How a nanobody meets the minor curlin subunit

Start with a tyrosine. It stands on a strand of the target, its ring open to solvent, with a phenylalanine two positions before it and a glutamate two positions after. What should a binder place against such a surface? The target is the bacterial minor curlin subunit, which seeds the assembly of curli fibres, and the sequence used here may be one domain of it.

Target sequence: MGQVGTDNSARVRQEGSKLLSVISQEGGNNRAKVDQAGNYNFAYIEQTGNANDASISQSAYGNSAAIIQKGSGNKANITQYGTQKTAVVVQKQSHMAIRVTQR

The binder is a nanobody of 117 residues, numbered straight along the chain shown, not by an antibody scheme.

Starting design: DVQLVESGGGVVQPGGSLRLSCVASGYTFSNDFVGWYRQAPGKEREKVAHIFPGDITDYADSAKGRFTISRDESKNTVYLQMNSLRPEDTAAYYCRALVRRAAAFYWGQGTLVTVSS

Predicted starting complex, target first:
């Protein structure tokens, strides 16, 4: 995990094997959470700016998720229940919100 | 057994173009996260471009508008097209890919780009 700025927070919880997460935060008051269960899941969060909120939750196996936030006050949540699902969220403005759920 | 091999580097004049290739062996690119990075002498390695599953791309500010990352899975290759090159683009360029079966990132050995008159 790479963090640059003040009051950023990141939490990674992994229960399983072959789980990879990458969190990169630059700016202030960004919050990132990754919850991975199962096997072979990949999570990527990149936050540049302020007060961005990103959450990735993965189960089963083979899932890929990425959240890229540039700006302020953006919120994104990706939840993957199925297998071999792919979700990529890009928010390059401010105060955007999205929730993606894949079964 | 997995290797990433970059090629296409060389010496060019300012304003010139180069196309870098990253070819995988022992692994087939599919639904992959791949990036190009560069390292100038005495500096830390920095992101240049990423390509995500679904062909969504992201670029460092220094590369926007001049560089394009793309891939051709039929050739097991990821490209970096570099246009309008400047002396400050001089660096070793590296490909990095997520190899899903290993749950790990692999780096290539790099290809040198020199931009000078």
């Amino acid at each position: 995990m790479g963090q640059v700025g003040t009051d950023n927070s990141a939490r990674v919880r992994q229960e399983g094997s072959k789980l990879l997460s990458v969190i990169s935060q630059e700016g202030g008051n960004n919050r990132a959470k990754v919850d991975q269960a199962g096997n072979y899941n990949f999570a990527y969060i990149e936050q540049t700016g302020n007060a961005n909120d990103a959450s990735i939750s993965q189960s089963a196996y083979g899932n890929s998720a990425a959240i890229i936030q540039k700006g302020s006050g953006n919120k994104a949540n990706i939840t993957q229940y199925g297998t071999q699902k792919t979700a990529v969220v890009v928010q390059k403005q401010s105060h955007m919100a999205i929730r993606v759920t894949q079964r | 057994d997995v290797q990433l091999v970059e090629s296409g580097g060389g010496v060019v004049q300012p304003g010139g173009s180069l196309r870098l290739s990253c070819v995988a062996s022992g692994y087939t690119f599919s639904n992959d996260f791949v990036g190009w990075y560069r390292q100038a002498p005495g500096k830390e390695r920095e992101k240049v471009a990423h390509i995500f599953p679904g062909d969504i791309t992201d670029y460092a500010d220094s590369a926007k508008g001049r560089f394009t990352i793309s891939r051709d899975e039929s050739k097991n290759t990821v490209y970096l097209q570099m246009n309008s090159l400047r002396p400050e683009d001089t660096a070793a360029y590296y490909c990095r890919a997520l190899v899903r079966r290993a749950a790990a990132f692999y780096w290539g050995q790099g290809t040198l780009v020199t931009v000078s008159s």

The tyrosine is the target's Y44, with F42 and E46 beside it. Further along the sheet lie A66, I68, K70 and V88, and loops add K18, Y40, G62 and K92. In the starting design, the binder's F33, H50 and F52 all meet Y44, while K47 pairs with E46. Every structure and every outcome below is computed, a prediction at the interface and not a laboratory measurement. The starting design is the first reference, and each design is compared with the reference of its moment.

Problem: I56 touches the target's V88, and L98 touches its F42. How does I56V/L98P compare with the reference in its affinity for the target?

Solution: It is predicted to match closely, so the reference stays. V56 still meets V88 and P98 still meets F42. Both replacements are nonpolar, which probably suits these greasy neighbours.

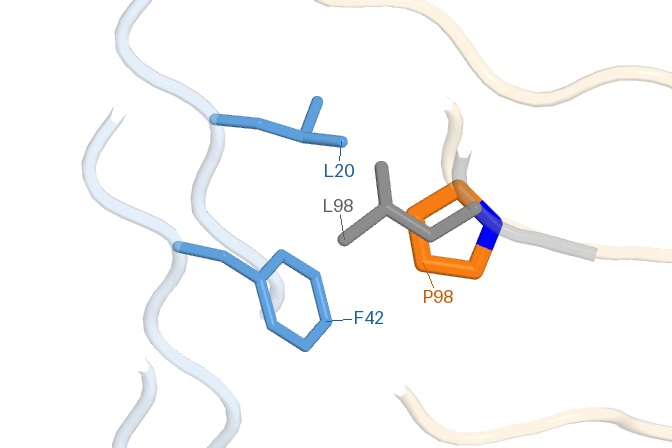
Close-up of L98P near the target's L20 and F42, with the old side chain gray, the new one orange and the target's residues blue. These views use one predicted model apiece and draw its polar contacts as dashes; the description keeps to bonds found in a majority of the models.

Problem: F33 lies on the target's F42 and Y44, and F52 covers Y44, A66, I68 and V88. Would F33N/F52G be a gain or a loss for binding?

Solution: A large loss, by prediction, and the reference stays. The model cannot place either new residue against the target with confidence. Two aromatic side chains vanish at once, one for a polar group and one for none, so lost hydrophobic contact is the likely reason. The pair doesn't show which matters more.

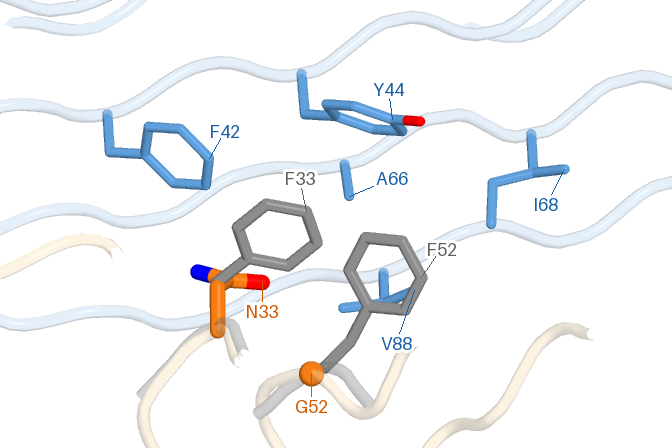
Close-up of F33N/F52G, laid onto the reference pose, near the target's F42, Y44, A66, I68 and V88.

Problem: Keep a ring at 52 but add a hydroxyl, and take the charge from 100. F52 covers Y44, A66, I68 and V88; R100 hydrogen-bonds to S64 and to the backbone of G62. Should F52Y/R100L be considered a gain-of-binding variant?

Solution: No, it is predicted to lose binding, and the reference stays. No trustworthy contacts emerge for Y52 or L100. L100 cannot make the side-chain hydrogen bonds of arginine, and Y52 brings a polar group to a greasy patch; either could contribute.

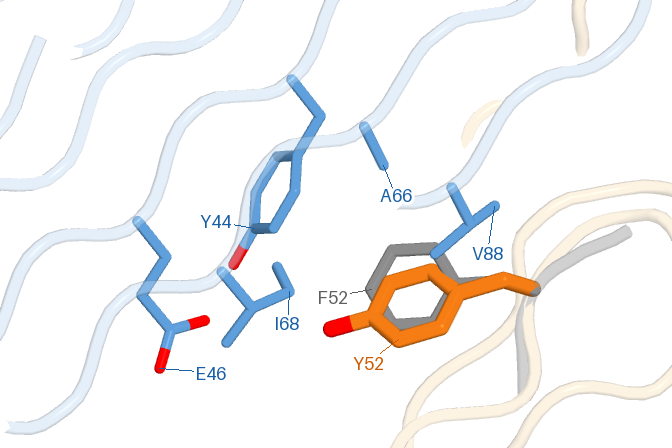
Close-up of F52Y near the target's Y44, E46, A66, I68 and V88.

Problem: Now R100, with its bonds to S64 and G62, becomes lysine, and F105, which lies on the target's L20, V22 and F42, becomes tyrosine. Does R100K/F105Y make the association less stable?

Solution: No, the predicted stability is about the same, and the reference stays. Y105 keeps all three of its neighbours, plausibly because it is still aromatic. K100 only grazes Y40 and S64, and D58 loses its touch on I68, yet the prediction hardly moves.

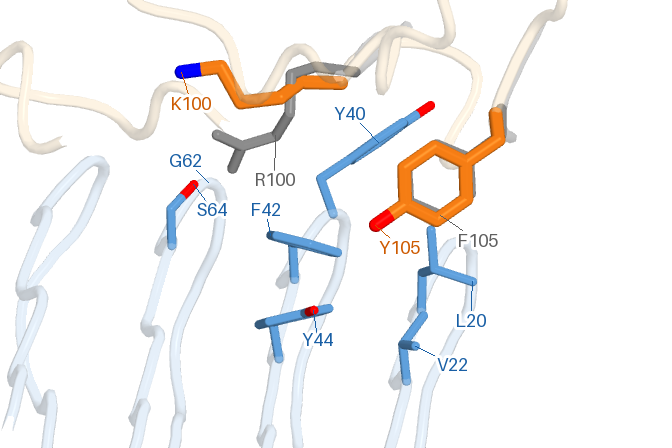
Close-up of R100K/F105Y near the target's L20, V22, Y40, F42, Y44, G62 and S64.

Problem: The same R100K returns, this time with F52, the residue over Y44, A66, I68 and V88, cut to threonine. How does F52T/R100K change affinity for the target?

Solution: It probably lowers it, and the reference stays. Neither new residue gets a reliable placement. R100K has just appeared in a design that held level, so suspicion falls on the small, partly polar T52, though this pair alone can't prove it.

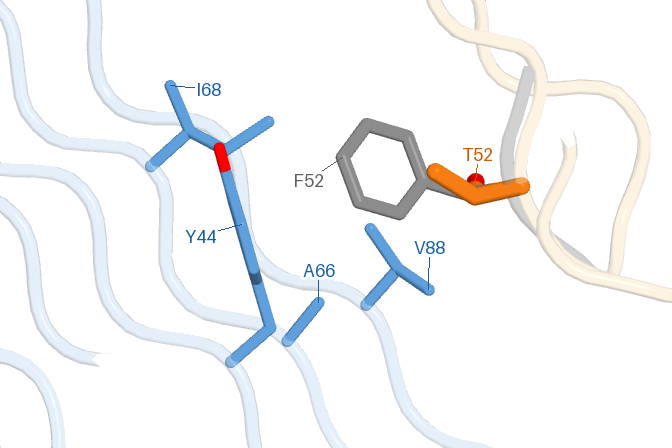
Close-up of F52T, laid onto the reference pose, near the target's Y44, A66, I68 and V88.

Problem: Suppose the charge at 100 is reversed. R100 bonds to S64 and G62, and I56 touches V88. How does I56V/R100E compare with the reference in affinity?

Solution: The two are predicted to be about equal, so the reference stays. The binder now sits differently: E100 forms salt bridges with the target's K70 and K92 and touches I68 and V90, while V56 has no lasting contact. An acid between two lysines is well matched in charge, which may offset what the old pose offered.

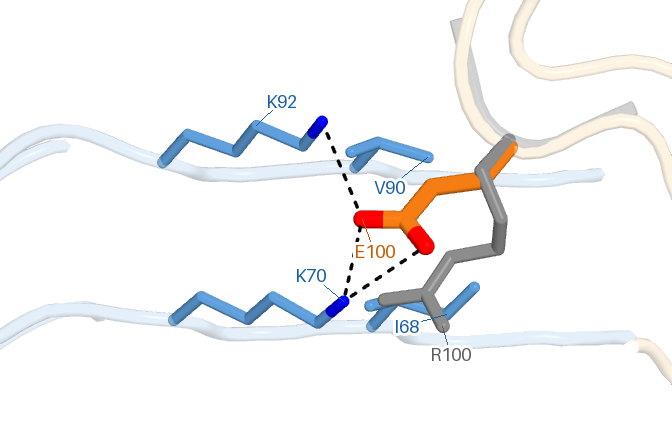
Close-up of R100E, with the old binder laid onto the new pose, near the target's I68, K70, V90 and K92.

Problem: Here is a mutation on its own. F52, still spread over Y44, A66, I68 and V88, becomes serine. Is F52S a gain or a loss?

Solution: A loss, by prediction, and the reference stays. S52 cannot be positioned with any certainty. With nothing else changed, the drop belongs to this position, and a small polar side chain probably cannot replace a large hydrophobic one.

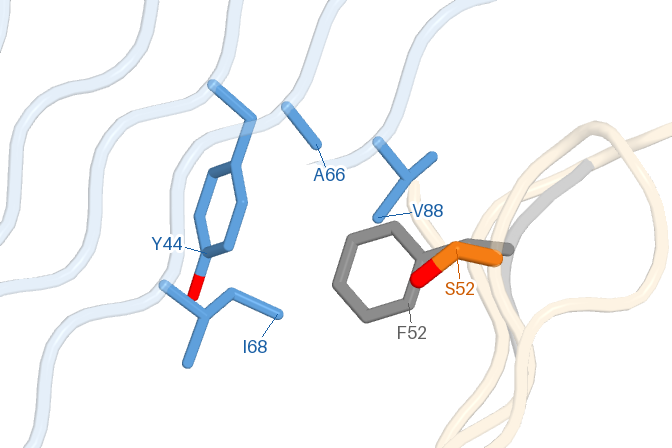
Close-up of F52S near the target's Y44, A66, I68 and V88.

Problem: Same position, same four neighbours, but a leucine. Does F52L count as a gain-of-binding variant?

Solution: No, the predicted binding is neutral, and the reference stays. L52 keeps only V88 of the four. Set beside serine, this suggests that the position needs a greasy side chain more than it needs a ring.

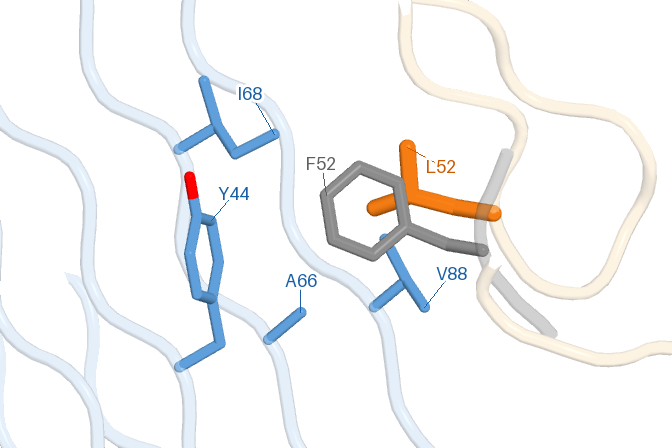
Close-up of F52L near the target's Y44, A66, I68 and V88.

Problem: Methionine is greasy too. F52 becomes methionine while L98, which touches F42, becomes glycine. Does F52M/L98G make the association less stable?

Solution: Yes, it is predicted to be less stable, and the reference stays. Neither residue has a dependable set of contacts. G98 has no side chain to lay on F42, a likely cost, but M52 may share the blame.

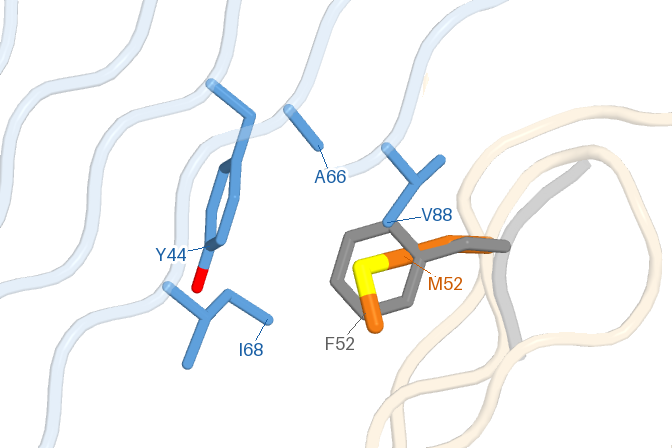
Close-up of F52M near the target's Y44, A66, I68 and V88.

Problem: D58 makes salt bridges with K70 and K92 and touches I68, but sits near the like-charged E46. R100 bonds to S64 and G62. How does D58N/R100F change affinity?

Solution: It probably leaves it unchanged, and the reference stays. N58 hydrogen-bonds to both E46 and K70 and still touches I68; F100 lies on Y40, F42 and G62. Neutral asparagine gives up the salt bridges but also the repulsion from E46, which may balance out.

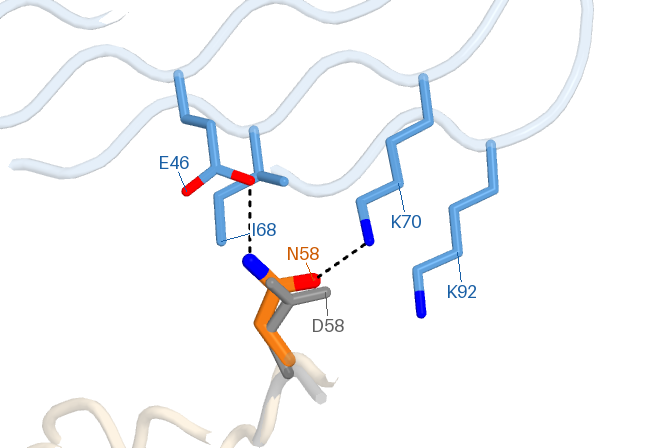
Close-up of D58N near the target's E46, I68, K70 and K92.

Problem: Return to F105, on L20, V22 and F42, and change it alone. How does F105L compare with the reference in affinity?

Solution: It is predicted to outperform the reference, and it becomes the new one. L105 touches only L20. H50 gains a hydrogen bond to Y44, while R100 loses its bond to the G62 backbone and keeps the one to S64. The mutation earns the credit, but this shorter list of contacts doesn't explain the gain.

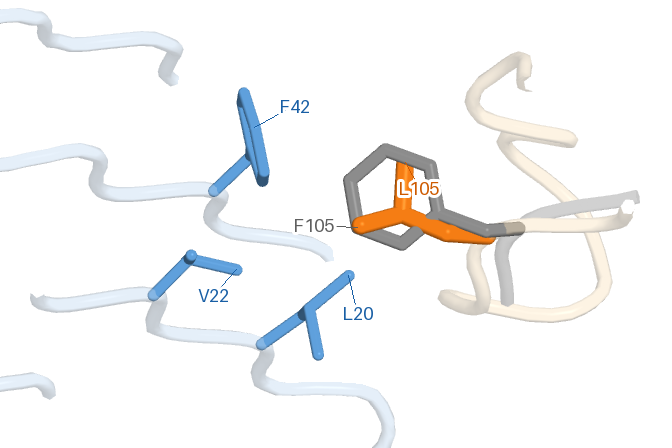
Close-up of F105L near the target's L20, V22 and F42.

Problem: With L105 in place, F33 lies on F42 and Y44, and H50 both touches and hydrogen-bonds to Y44. Is F33N/H50S a gain or a loss?

Solution: A loss, by prediction, and the reference stays. The binder shifts, both new residues come away from the target, and R100 and L105 lose their contacts as well. Two smaller polar side chains probably give the aromatic pair F42 and Y44 too little to hold.

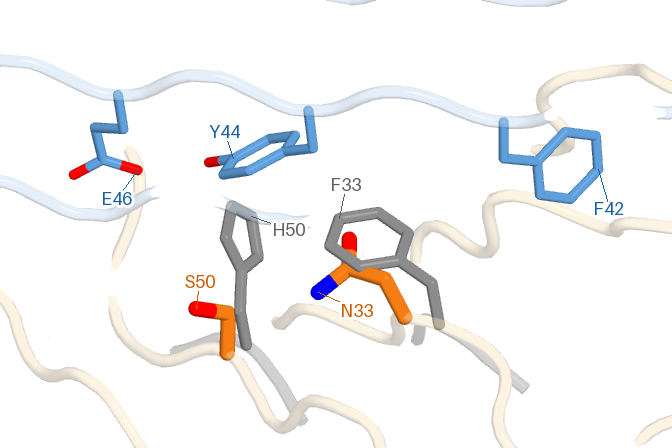
Close-up of F33N/H50S near the target's F42, Y44 and E46.

Problem: Y59 hydrogen-bonds to K70 through its own backbone, and A102 merely grazes K18. Should Y59M/A102L be considered a gain-of-binding variant?

Solution: No, it is predicted to lose binding, and the reference stays. M59 keeps the backbone bond, but L102 has no lasting contact. F33, L98 and R100 pick up new neighbours while D58 loses I68 and L105 loses L20. The contacts don't say which mutation is at fault.

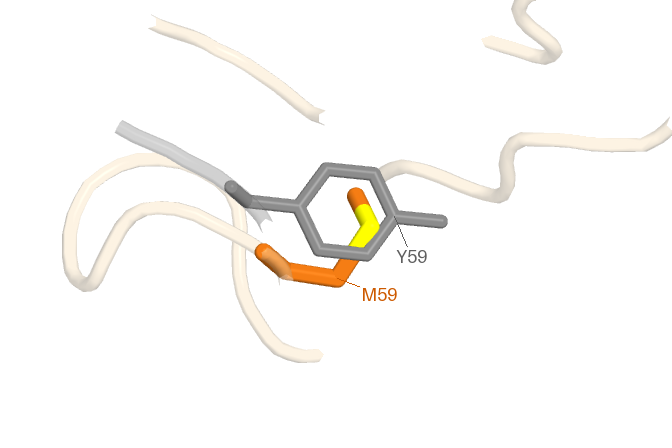
Close-up of Y59M, with no target residue near enough to be drawn.

Problem: Y59 again, with its backbone bond to K70, together with L105, which touches L20. Does Y59F/L105Y make the association less stable?

Solution: Yes, less stable by prediction, and the reference stays. Neither F59 nor Y105 holds a contact, and H50 loses its hydrogen bond to Y44. Y105 replaces the leucine that had brought a gain, so its return to a ring may hurt, but F59 can't be cleared.

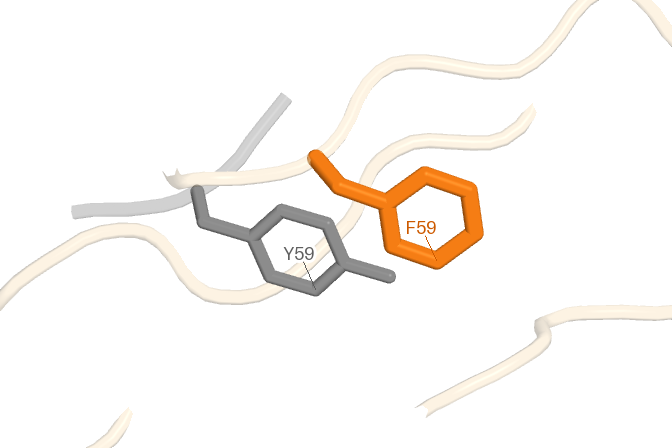
Close-up of Y59F, with no target residue near enough to be drawn.

Problem: L98 touches F42, and R100 hydrogen-bonds to S64. How does L98Y/R100Q change affinity?

Solution: It probably raises it, and by a wide margin; this design becomes the reference. Y98 reaches L20 as well as F42, and Q100 bonds to the backbone of G62. F33 moves off Y44 and onto S64 and A66. A larger aromatic side chain at 98 plausibly covers more of the greasy surface, but the two mutations are not separated.

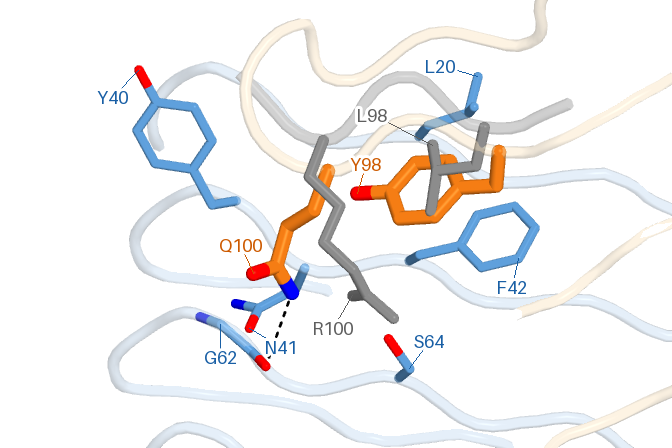
Close-up of L98Y/R100Q near the target's L20, Y40, N41, F42, G62 and S64.

Problem: F52, on Y44, A66, I68 and V88, becomes leucine once more, now with R101, which only brushes Y40, turned to serine. How does F52L/R101S compare with the reference in affinity?

Solution: It is predicted to fall short, and the reference stays. L52 just grazes I68 and V88, S101 brushes Y40 as before, and D58 regains I68. F52L alone was neutral in the starting design, so either R101S or the changed surroundings could be responsible; the contacts don't settle it.

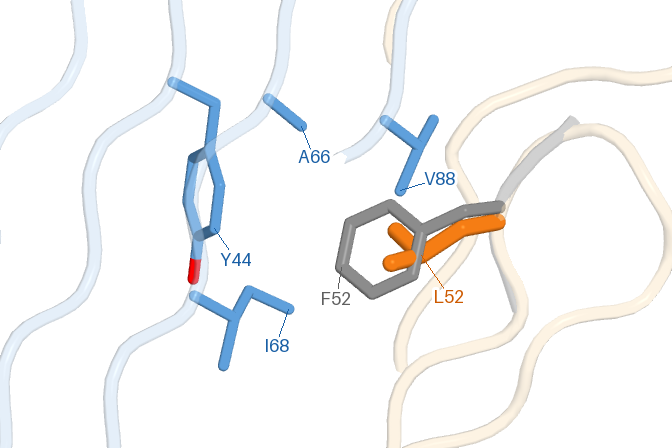
Close-up of F52L near the target's Y44, A66, I68 and V88.

Problem: Pair that leucine differently. F52 has its same four neighbours, and H50 touches and hydrogen-bonds to Y44. Is H50M/F52L a gain or a loss?

Solution: A gain, by prediction, and this design becomes the reference. M50 still lies on Y44 without the hydrogen bond, L52 touches I68 and V88, and D58 regains I68. Flexible, nonpolar methionine may suit the tyrosine ring, but the gain belongs to the pair.

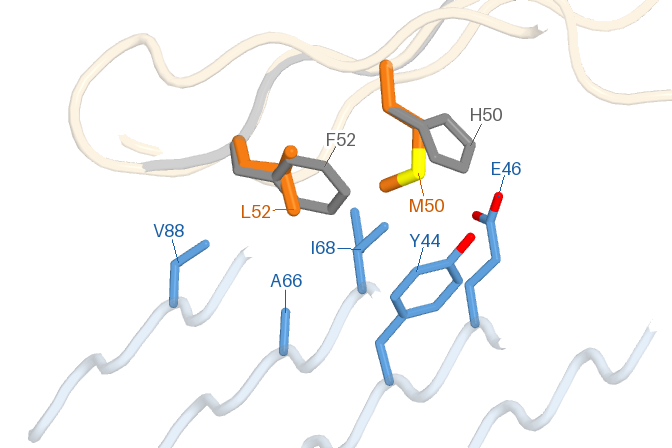
Close-up of H50M/F52L near the target's Y44, E46, A66, I68 and V88.

That last design is the best overall, predicted to be far better than the start. It carries H50M, F52L, L98Y, R100Q and F105L.

Final design: DVQLVESGGGVVQPGGSLRLSCVASGYTFSNDFVGWYRQAPGKEREKVAMILPGDITDYADSAKGRFTISRDESKNTVYLQMNSLRPEDTAAYYCRAYVQRAAALYWGQGTLVTVSS

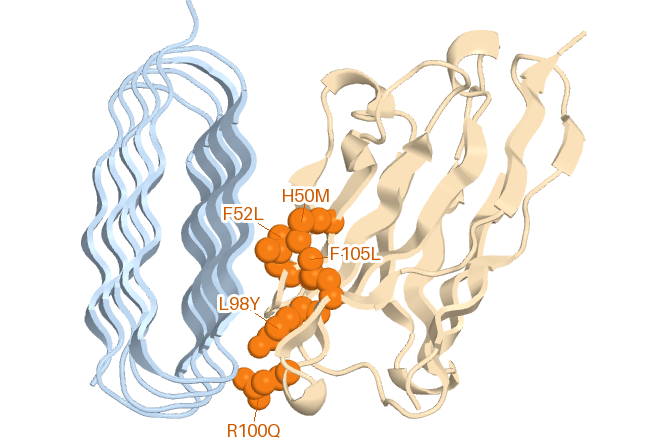
The whole final complex, with the target pale blue, the binder pale orange and the side chains that differ from the start shown as orange spheres.

So what does this target want from a binder? The predictions favor a greasy side chain at 52, over I68 and V88: phenylalanine and leucine both serve, serine alone costs binding, and designs with glycine, threonine, tyrosine or methionine there also lose, though each had a partner mutation. They favor keeping F33, since both designs with asparagine there lose. At 50, methionine against Y44 appears in the best design, while serine appears in a losing one. At 98, tyrosine over L20 and F42 accompanies the largest gain; proline is tolerated and glycine is suspect. At 105, leucine beside L20 is the one clear single-mutation gain.

Position 100 is forgiving: lysine, glutamate and phenylalanine all appear in designs that hold level, and glutamine in the best. At 58, aspartate facing K70 stays in the best design, and asparagine is tolerated. K47, paired with E46, is never varied, so its worth is untested. Avoid small or polar replacements at 33 and 52, and treat changes at 59 with caution, as both designs that alter it lose.